# A nanobody against a WGR domain-containing protein

The starting design is a 121-residue nanobody that sits across the strands and loops of a WGR domain-containing protein from Campylobacterales, with one edge against a helix.

Target sequence, possibly one domain of the full protein: MSLSGITKSWIRQLRKLQHQTRAMKLLLKRTVNSKERYYALELIANLFDEYLVIRTYGSCTNTKPTGVISNTYKTLNTAQEAMEKVLHEKQKRGYMSPNQ

Starting nanobody: QVQLQESGGGVVGPGGSLRLACAFSGRDAIFIDLAWFRQTPGEERDFVAAISKSGDSTSYGDFVEGRFTITRDNAKNTVNLQMNFLKPEDTADYYCAALAIDIGFGASYYWGQGTQVTVSS

Backbone model:
Amino acid sequence: MSLSGITKSWIRQLRKLQHQTRAMKLLLKRTVNSKERYYALELIANLFDEYLVIRTYGSCTNTKPTGVISNTYKTLNTAQEAMEKVLHEKQKRGYMSPNQ
Amino acid sequence: QVQLQESGGGVVGPGGSLRLACAFSGRDAIFIDLAWFRQTPGEERDFVAAISKSGDSTSYGDFVEGRFTITRDNAKNTVNLQMNFLKPEDTADYYCAALAIDIGFGASYYWGQGTQVTVSS
């Protein structure tokens, strides 16, 4: 157990996330065989100076997602790069933003 | 719906101890990190302690100076803060917080309503 697992800069970032839009949420949709599907991407800081990219996807007609995947990154930049890569890959497969 | 409810606050003399508890619930929620923050009137919330989902990682604000211990019990859906050697400057409202994924709403931080700790000089 460390004396502090959270740096002072992380504490400021956590407070900003609670009161601002540092958490990024993107919602993508596409239609497959007359059924609408969604793919949600979220970026959020955790309490240990790390960043989670959370991917939630499924059918818009279901109450529960088909899957939820989270990946942890040590810096905001690497998390953002990962999120952008996923976004690009999903857009190539026909997912489109409904103007968030 | 994610809900957090604190308990265990009260009035204690300097050097005393208190044990705070927070019950967390959510029918379709995944709780990741749990934390305690505190707030005095007119100030922003200050970080007290955090504990990871597994319990293997903990972190404390510098002012804690080894006096507080955070623990969690995933079977009971609780997080606790053992506070020892309390000082008047520890007087504050203490808030439980959670990073959770609420299916249908995504990931977010959730807060309890607070429990008052008063350390009389």
């Amino acid at each position: 157990m460390s004396l502090s697992g959270i740096t002072k800069s992380w504490i400021r970032q956590l407070r900003k996330l609670q009161h601002q839009t540092r958490a990024m949420k993107l919602l993508l949709k596409r239609t497959v065989n007359s059924k609408e599907r969604y793919y949600a991407l979220e970026l959020i800081a955790n309490l240990f100076d790390e960043y989670l990219v959370i991917r939630t996807y499924g059918s818009c007609t279901n109450t529960k997602p088909t899957g939820v995947i989270s990946n942890t990154y040590k810096t905001l930049n690497t998390a953002q790069e990962a999120m952008e890569k996923v976004l690009h890959e999903k857009q190539k497969r026909g997912y489109m933003s409904p103007n968030q | 719906q994610v809900q957090l409810q604190e308990s265990g606050g009260g009035v204690v003399g300097p050097g005393g101890s208190l044990r705070l508890a927070c019950a967390f619930s959510g029918r379709d929620a995944i709780f990741i990190d749990l934390a305690w923050f505190r707030q005095t009137p007119g100030e922003e919330r200050d970080f007290v302690a955090a504990i990871s989902k597994s319990g293997d990682s903990t972190s404390y604000g510098d002012f804690v100076e080894g006096r507080f211990t955070i623990t969690r019990d995933n079977a009971k859906n609780t997080v606790n803060l053992q506070m020892n050697f309390l000082k008047p400057e520890d007087t504050a409202d203490y808030y439980c917080a959670a990073l959770a994924i609420d299916i249908g709403f995504g990931a977010s931080y959730y807060w309890g309503q607070g429990t008052q700790v008063t350390v009389s000089s």

Numbering runs sequentially along each chain, without an antibody scheme. The structures and binding effects here may be plausible, but all are computed and none is measured.

CDR1 and CDR2 gather around the target's L47 and F48 through D33, A50, S52 and S57, while CDR3 lays L99, I101, I103 and Y109 over a largely hydrophobic surface that includes the target's L14, I44, I54 and P65. Salt bridges join binder D28 to target K64 and framework E44 to target R15. This design is the first running best.

## 1. D33L/L34M/A107W

For D33L/L34M/A107W, predicted binding deteriorates sharply relative to the running best. Originally, D33 in CDR1 hydrogen-bonds to the backbone of target L47, its neighbor L34 only grazes that residue, and A107 in CDR3 lies against target I44 with a backbone hydrogen bond to target E42. The variant cannot be placed reliably. Leucine cannot make aspartate's side-chain bond and tryptophan may be too bulky, but the effects are inseparable.

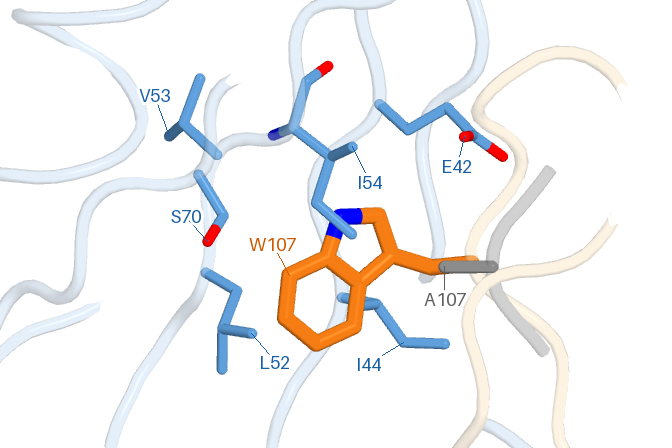
A107W overlaid on the earlier pose near target E42, I44 and I54, with the old side chain gray, the new one orange and target residues blue. Each close-up shows one of several predicted models, with close polar atoms joined by dashes; a bond that most other predictions lack is treated as absent in the text.

## 2. L34M/K53R/S57D

With L34M/K53R/S57D, predicted binding stays put. Methionine at 34 brushes target L47 as leucine does, and neither basic residue at 53 in CDR2 engages the target consistently. Aspartate at 57 rests against target F48 just as serine does. With these contacts unchanged, the starting design stays.

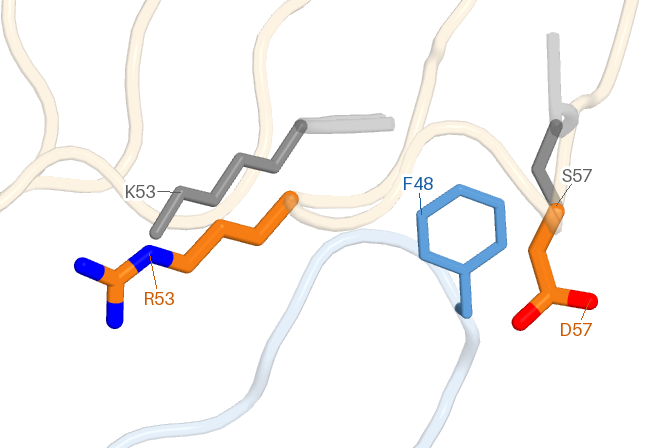
S57D and K53R, shown with target F48.

## 3. I51L/S108L

The binder bearing I51L/S108L is predicted to underperform the running best. I51 in CDR2 and S108 in CDR3 make only glancing contact with target F48 and I44, respectively, and the variant has no dependable placement. Such light contacts do not explain the loss, though either mutation could disturb the shape of its loop.

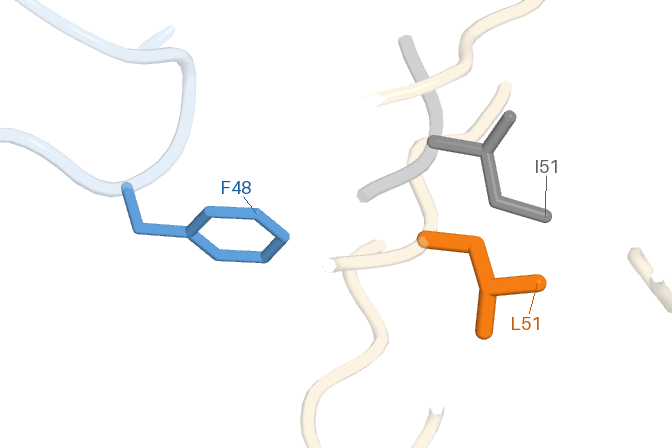
I51L, shown with target F48.

## 4. D28E/S52V

Predicted binding strength for the D28E/S52V variant is much lower than for the running best. D28 in CDR1 pairs with target K64, and S52 in CDR2 sits against target F48. Glutamate keeps the charge but lengthens the reach, while valine puts a branched, nonpolar group beside the ring. Without a trustworthy model of the complex, neither can be singled out.

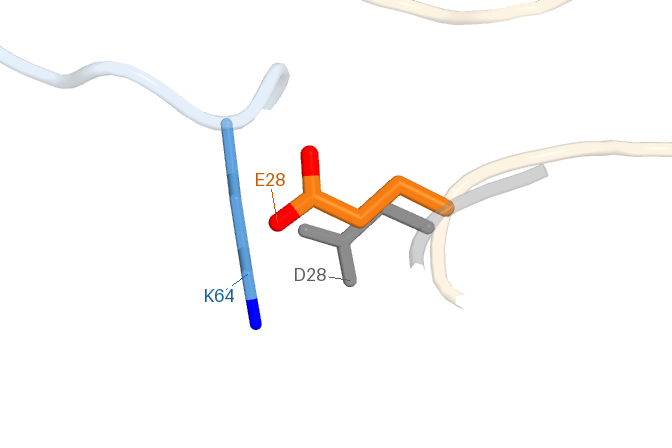
D28E, shown with target K64.

## 5. D33Y

In silico, D33Y should greatly lower affinity for the target. The aspartate fits against target L47 and F48 and bonds to the L47 backbone, whereas the tyrosine variant finds no convincing position. This mutation stands alone, and it suggests that nearby hydrophobic residues are not reason enough to replace a compact acid with a large ring.

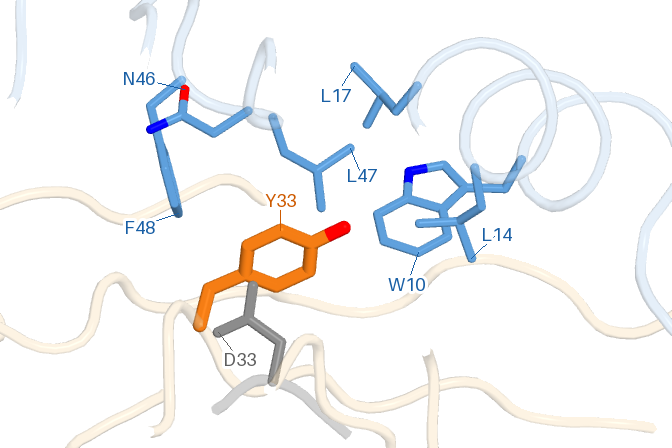
D33Y, shown with target N46, L47 and F48.

## 6. S59R/Y109L

For S59R/Y109L, predicted binding is essentially unchanged relative to the running best. In CDR2, S59 just reaches target F48; arginine lies against that ring, bonds to the target's L47 backbone and forms a salt bridge with target D49. In CDR3, Y109 covers target L14, I44, A45 and L47 and bonds to the A45 and N46 backbone, but leucine trades all that for contact with target W10.

The nanobody also moves, bringing its I32 onto target L52 and its R27 near the similarly charged target K64. Gains and losses may cancel, and the pair is not kept.

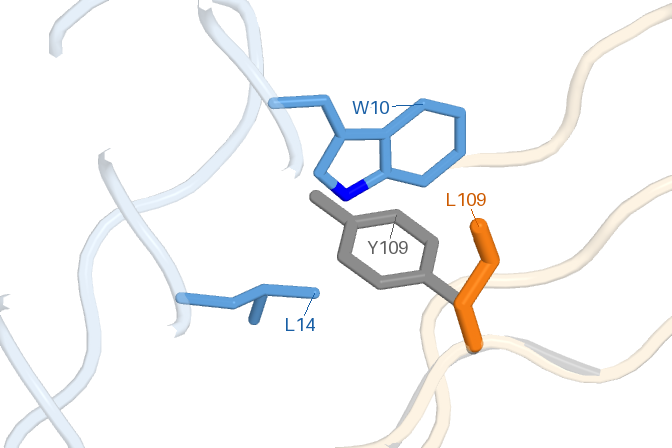
Y109L near target W10 and L14, with the old binder overlaid on the new pose.

## 7. D33T

With D33T, predicted binding goes down steeply, and no credible arrangement of the complex emerges. Threonine is small and polar, so excess bulk cannot be the whole story at this position. Aspartate's charge or its particular geometry beside target L47 and F48 probably matters.

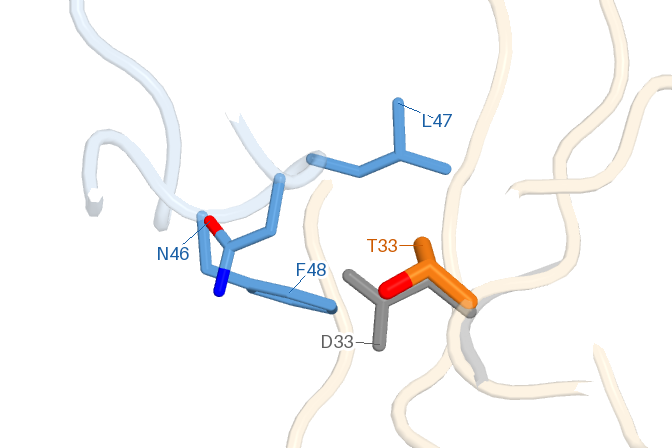
D33T overlaid on the earlier pose, near target N46, L47 and F48.

## 8. F105A/Y109L

The binder bearing F105A/Y109L is predicted to perform like the running best. Both mutations shrink CDR3 aromatics: position 105 loses its backbone hydrogen bond to target K25, and 109 retains only its contact with target L14.

The nanobody resettles, losing the contacts of L99 with target I44 and A107 with target E42. Meanwhile its R27, I30 and I32 meet target K64, I54 and I44, respectively, so CDR1 may compensate for CDR3. The starting design remains the running best.

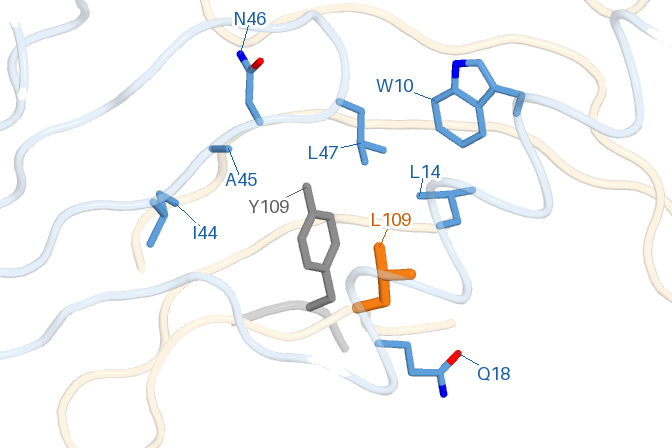
Y109L, shown with target L14, I44, A45, N46 and L47.

## 9. T58K/S59A/S108P

Predicted binding strength for the T58K/S59A/S108P variant is far below that of the running best. T58 and S59 in CDR2 skim target F48, and S108 skims target I44. The variant's placement is too uncertain to read, and the old contacts explain little. Proline might constrain the CDR3 backbone unfavorably, but it is not tested alone.

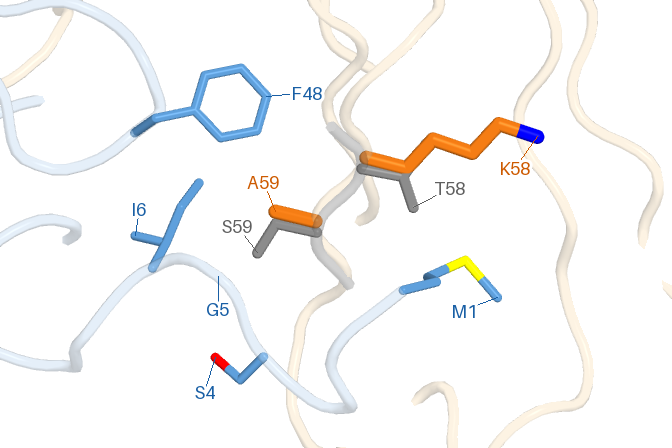
S59A and T58K overlaid on the earlier pose, with target I6 and F48.

## 10. D33L/Y109I

In silico, D33L/Y109I should lower affinity substantially. The mutations remove the aspartate bonded to target L47 and the tyrosine spanning the target's helix and strand, leaving no reliable model of binding. Position 33 is the likelier culprit, given candidates 5 and 7 and the tolerance of leucine at 109, although isoleucine's different branching could contribute.

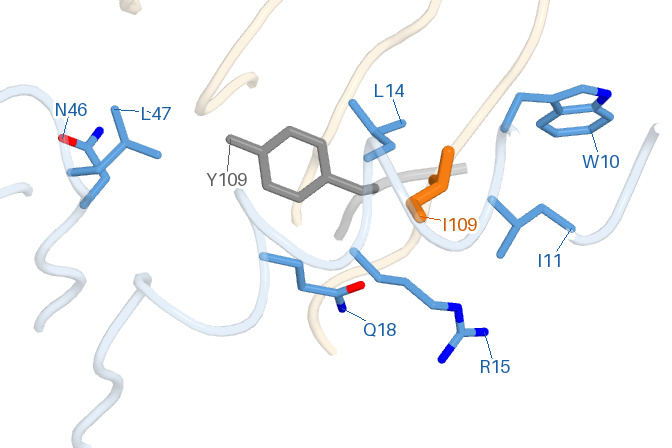
Y109I, shown with target L14, N46 and L47.

## 11. S59R

For S59R, predicted binding improves relative to the running best. Where serine hardly reaches target F48, arginine lies against target W10 and F48, bonds to the L47 backbone and pairs with target D49. A long side chain with a positive tip suits this mix of aromatic and acidic residues. Framework E43 and E44 also gain salt bridges to target K8 and R12, respectively.

S59R is carried forward. In hindsight, Y109L seems to offset its benefit in candidate 6.

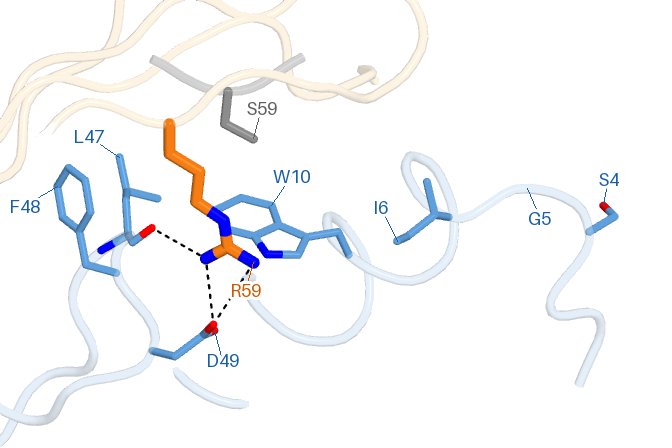
S59R, shown with target W10, L47, F48 and D49.

## 12. D33M

With D33M, predicted binding goes down. In the running best, now carrying R59, D33 simply rests against target F48. Methionine reaches target N46 and L47 as well, and framework F37 and F47 come against target L47, so the contacts do not account for the loss. Aspartate may help organize the binder's own loops, since its bond to target L47 is not evident in this background.

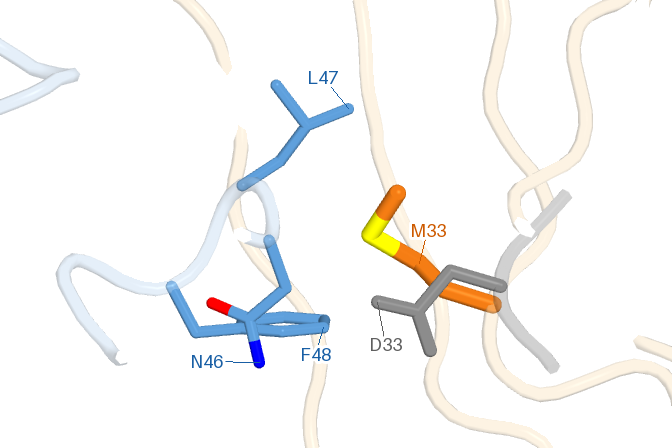
D33M, shown with target N46, L47 and F48.

## 13. D28F/R59T

The binder bearing D28F/R59T is predicted to underperform the running best. Phenylalanine at 28 leans on target K64, which aspartate only brushes in this background, but it offers no complementary charge. Threonine at 59 keeps target F48 while giving up W10, the L47 backbone and D49, and the bridge from framework E43 to target K8 disappears. Losing arginine is a plausible cause, though D28F may contribute.

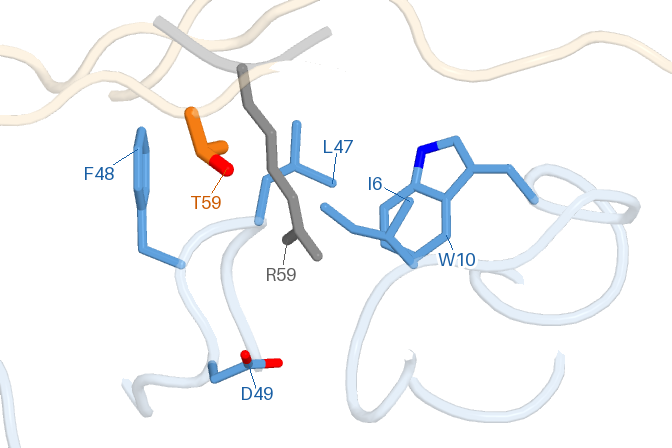
R59T, shown with target W10, L47, F48 and D49.

## 14. S57R/I103L

Predicted binding strength for the S57R/I103L variant is higher than for the running best. Arginine at 57 keeps serine's contact with target F48 and adds a salt bridge to target E50. Leucine at 103 in CDR3 sits against target P65, as isoleucine does. The framework loses contacts from E44 to target R12 and from F47 to target W10.

The new charge pair is the most visible explanation, but it is not isolated. Both mutations are carried forward.

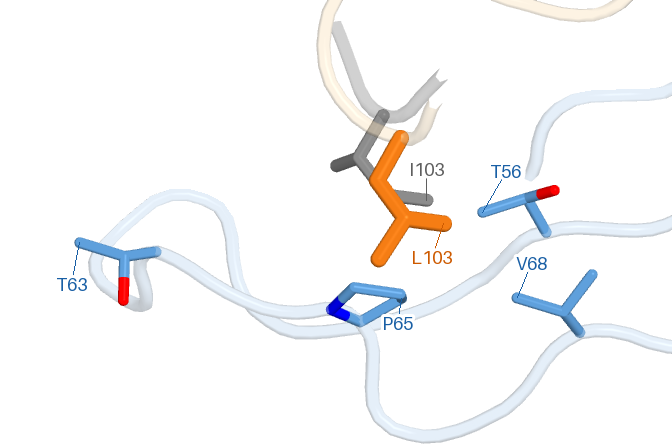
I103L, shown with target T56, P65 and V68.

## 15. A29V/S52E/S108G

In silico, A29V/S52E/S108G should raise affinity for the target. Position 29 in CDR1 has no lasting target contact with either residue, and glutamate at 52 lies against target F48 as serine does. S108, by now bonded to the backbone of target T21, becomes a glycine lightly touching target T21, A23 and I44.

The contacts offer no clear reason for the gain, although glycine might let CDR3 settle more comfortably. All three mutations join the running best.

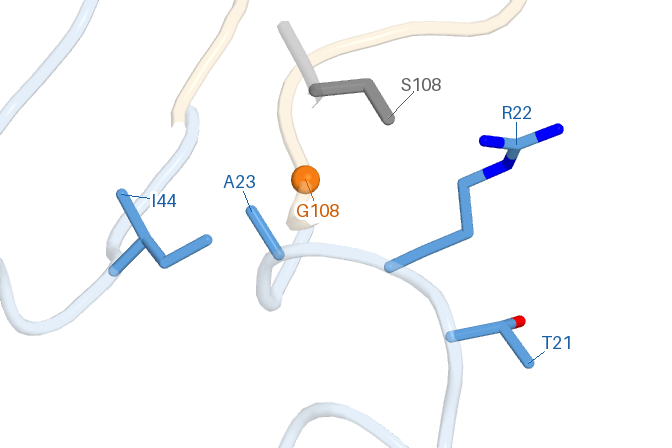
S108G, shown with target T21, R22, A23 and I44.

## 16. E52S

For E52S, predicted binding holds level with the running best. Both side chains rest against target F48, so the acid appears dispensable. This reversal suggests that the previous gain comes from A29V, S108G or both. The running best keeps E52.

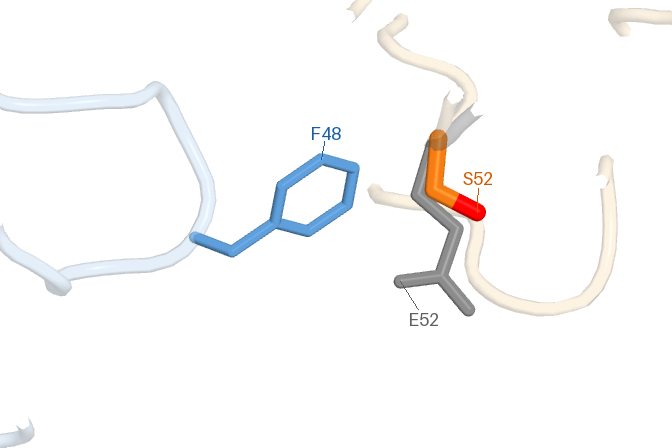
E52S, shown with target F48.

## 17. A50S/I101T/Y110F

With A50S/I101T/Y110F, predicted binding goes down markedly. Serine at 50 in CDR2 keeps alanine's contacts with target L47 and F48 and adds a bond to the L47 backbone. In CDR3, threonine at 101 leaves target I54 and only grazes target L52, while phenylalanine at 110 loses tyrosine's faint contact with target R22.

The nanobody repositions, bringing A35 onto target L47 and F105 onto target A40 and T56. In exchange, its D28, I30 and I32 lose target K64, V68 and L52, respectively. That loss of CDR1 support may explain the drop, but no single mutation can be blamed.

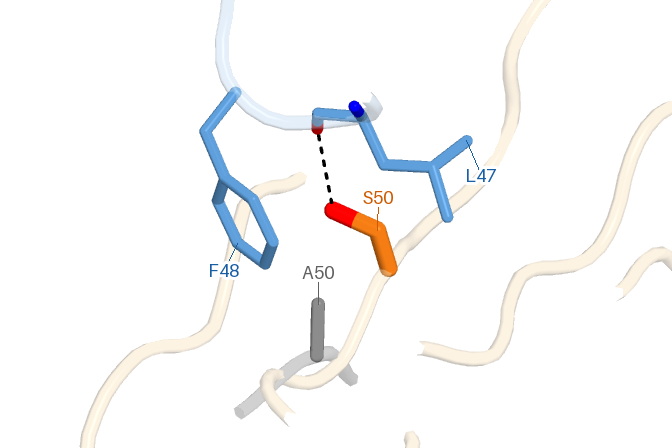
A50S, shown with target L47 and F48.

## 18. E52Q/I101E/F105E

The binder bearing E52Q/I101E/F105E is predicted to perform like the running best. Glutamine at 52 keeps the contact with target F48, and position 105 brushes target R22 with either side chain. Glutamate at 101 gives up target I54 and approaches the equally negative target E42. That looks unfavorable, so the contacts leave the level result unexplained. These mutations are not kept.

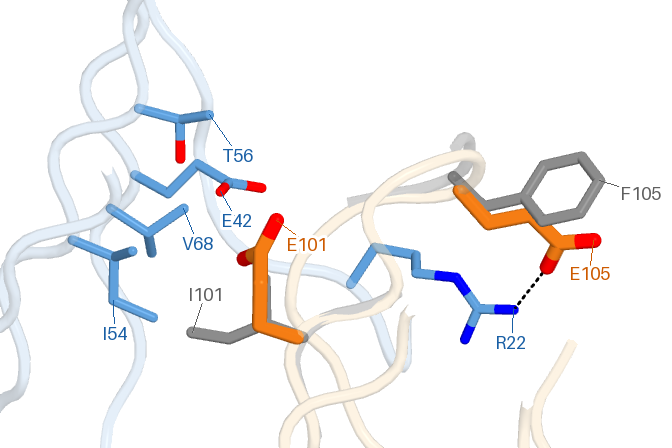
I101E and F105E, shown with target R22, E42 and I54.

## The final design

The best design overall is candidate 15, which carries A29V/S52E/S57R/S59R/I103L/S108G. Its interface is modelled with confidence, and it is predicted to bind far better than the start.

Final nanobody: QVQLQESGGGVVGPGGSLRLACAFSGRDVIFIDLAWFRQTPGEERDFVAAIEKSGDRTRYGDFVEGRFTITRDNAKNTVNLQMNFLKPEDTADYYCAALAIDLGFGAGYYWGQGTQVTVSS

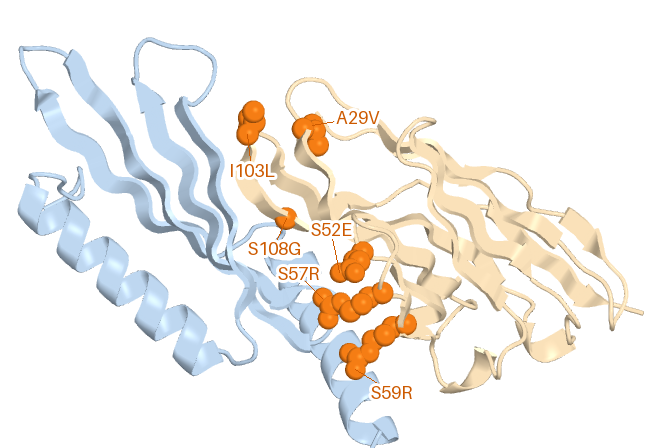
The final complex, with the target pale blue, the binder pale orange and the side chains that differ from the start as orange spheres.

## What this target wants from a binder

The predictions favor surrounding target F48 with binder positions 33, 50, 52, 57 and 59. Aspartate is preferred at 33, and arginine at 59 is the only gain traced to a single mutation, although the final model retains its contact with F48 and not its salt bridge. Arginine at 57 complements target E50, while position 52 accepts serine, glutamate or glutamine.

Across the rest of the surface, the favored design uses hydrophobic side chains: I30, I32, L99, I101 and L103 meet target V68, L52, I44, I54 and P65, respectively. Y109 spans target L14, L17, I44 and L47 and bonds to the A45 backbone, with framework W111 also against target L14. D28 supplies an acid for target K64, and the small A107, next to G108, makes backbone hydrogen bonds with target A23 and E42. Positions 101, 105 and 109 show some tolerance in combinations, without any predicted gain.

Above all, the predictions argue against replacing D33, since leucine, tyrosine, threonine and methionine all appear in poorer candidates. More tentatively, they discourage short side chains at 59, leucine or proline at 108, and combinations that pull CDR1 off the target. Extra contacts alone do not guarantee better predicted binding.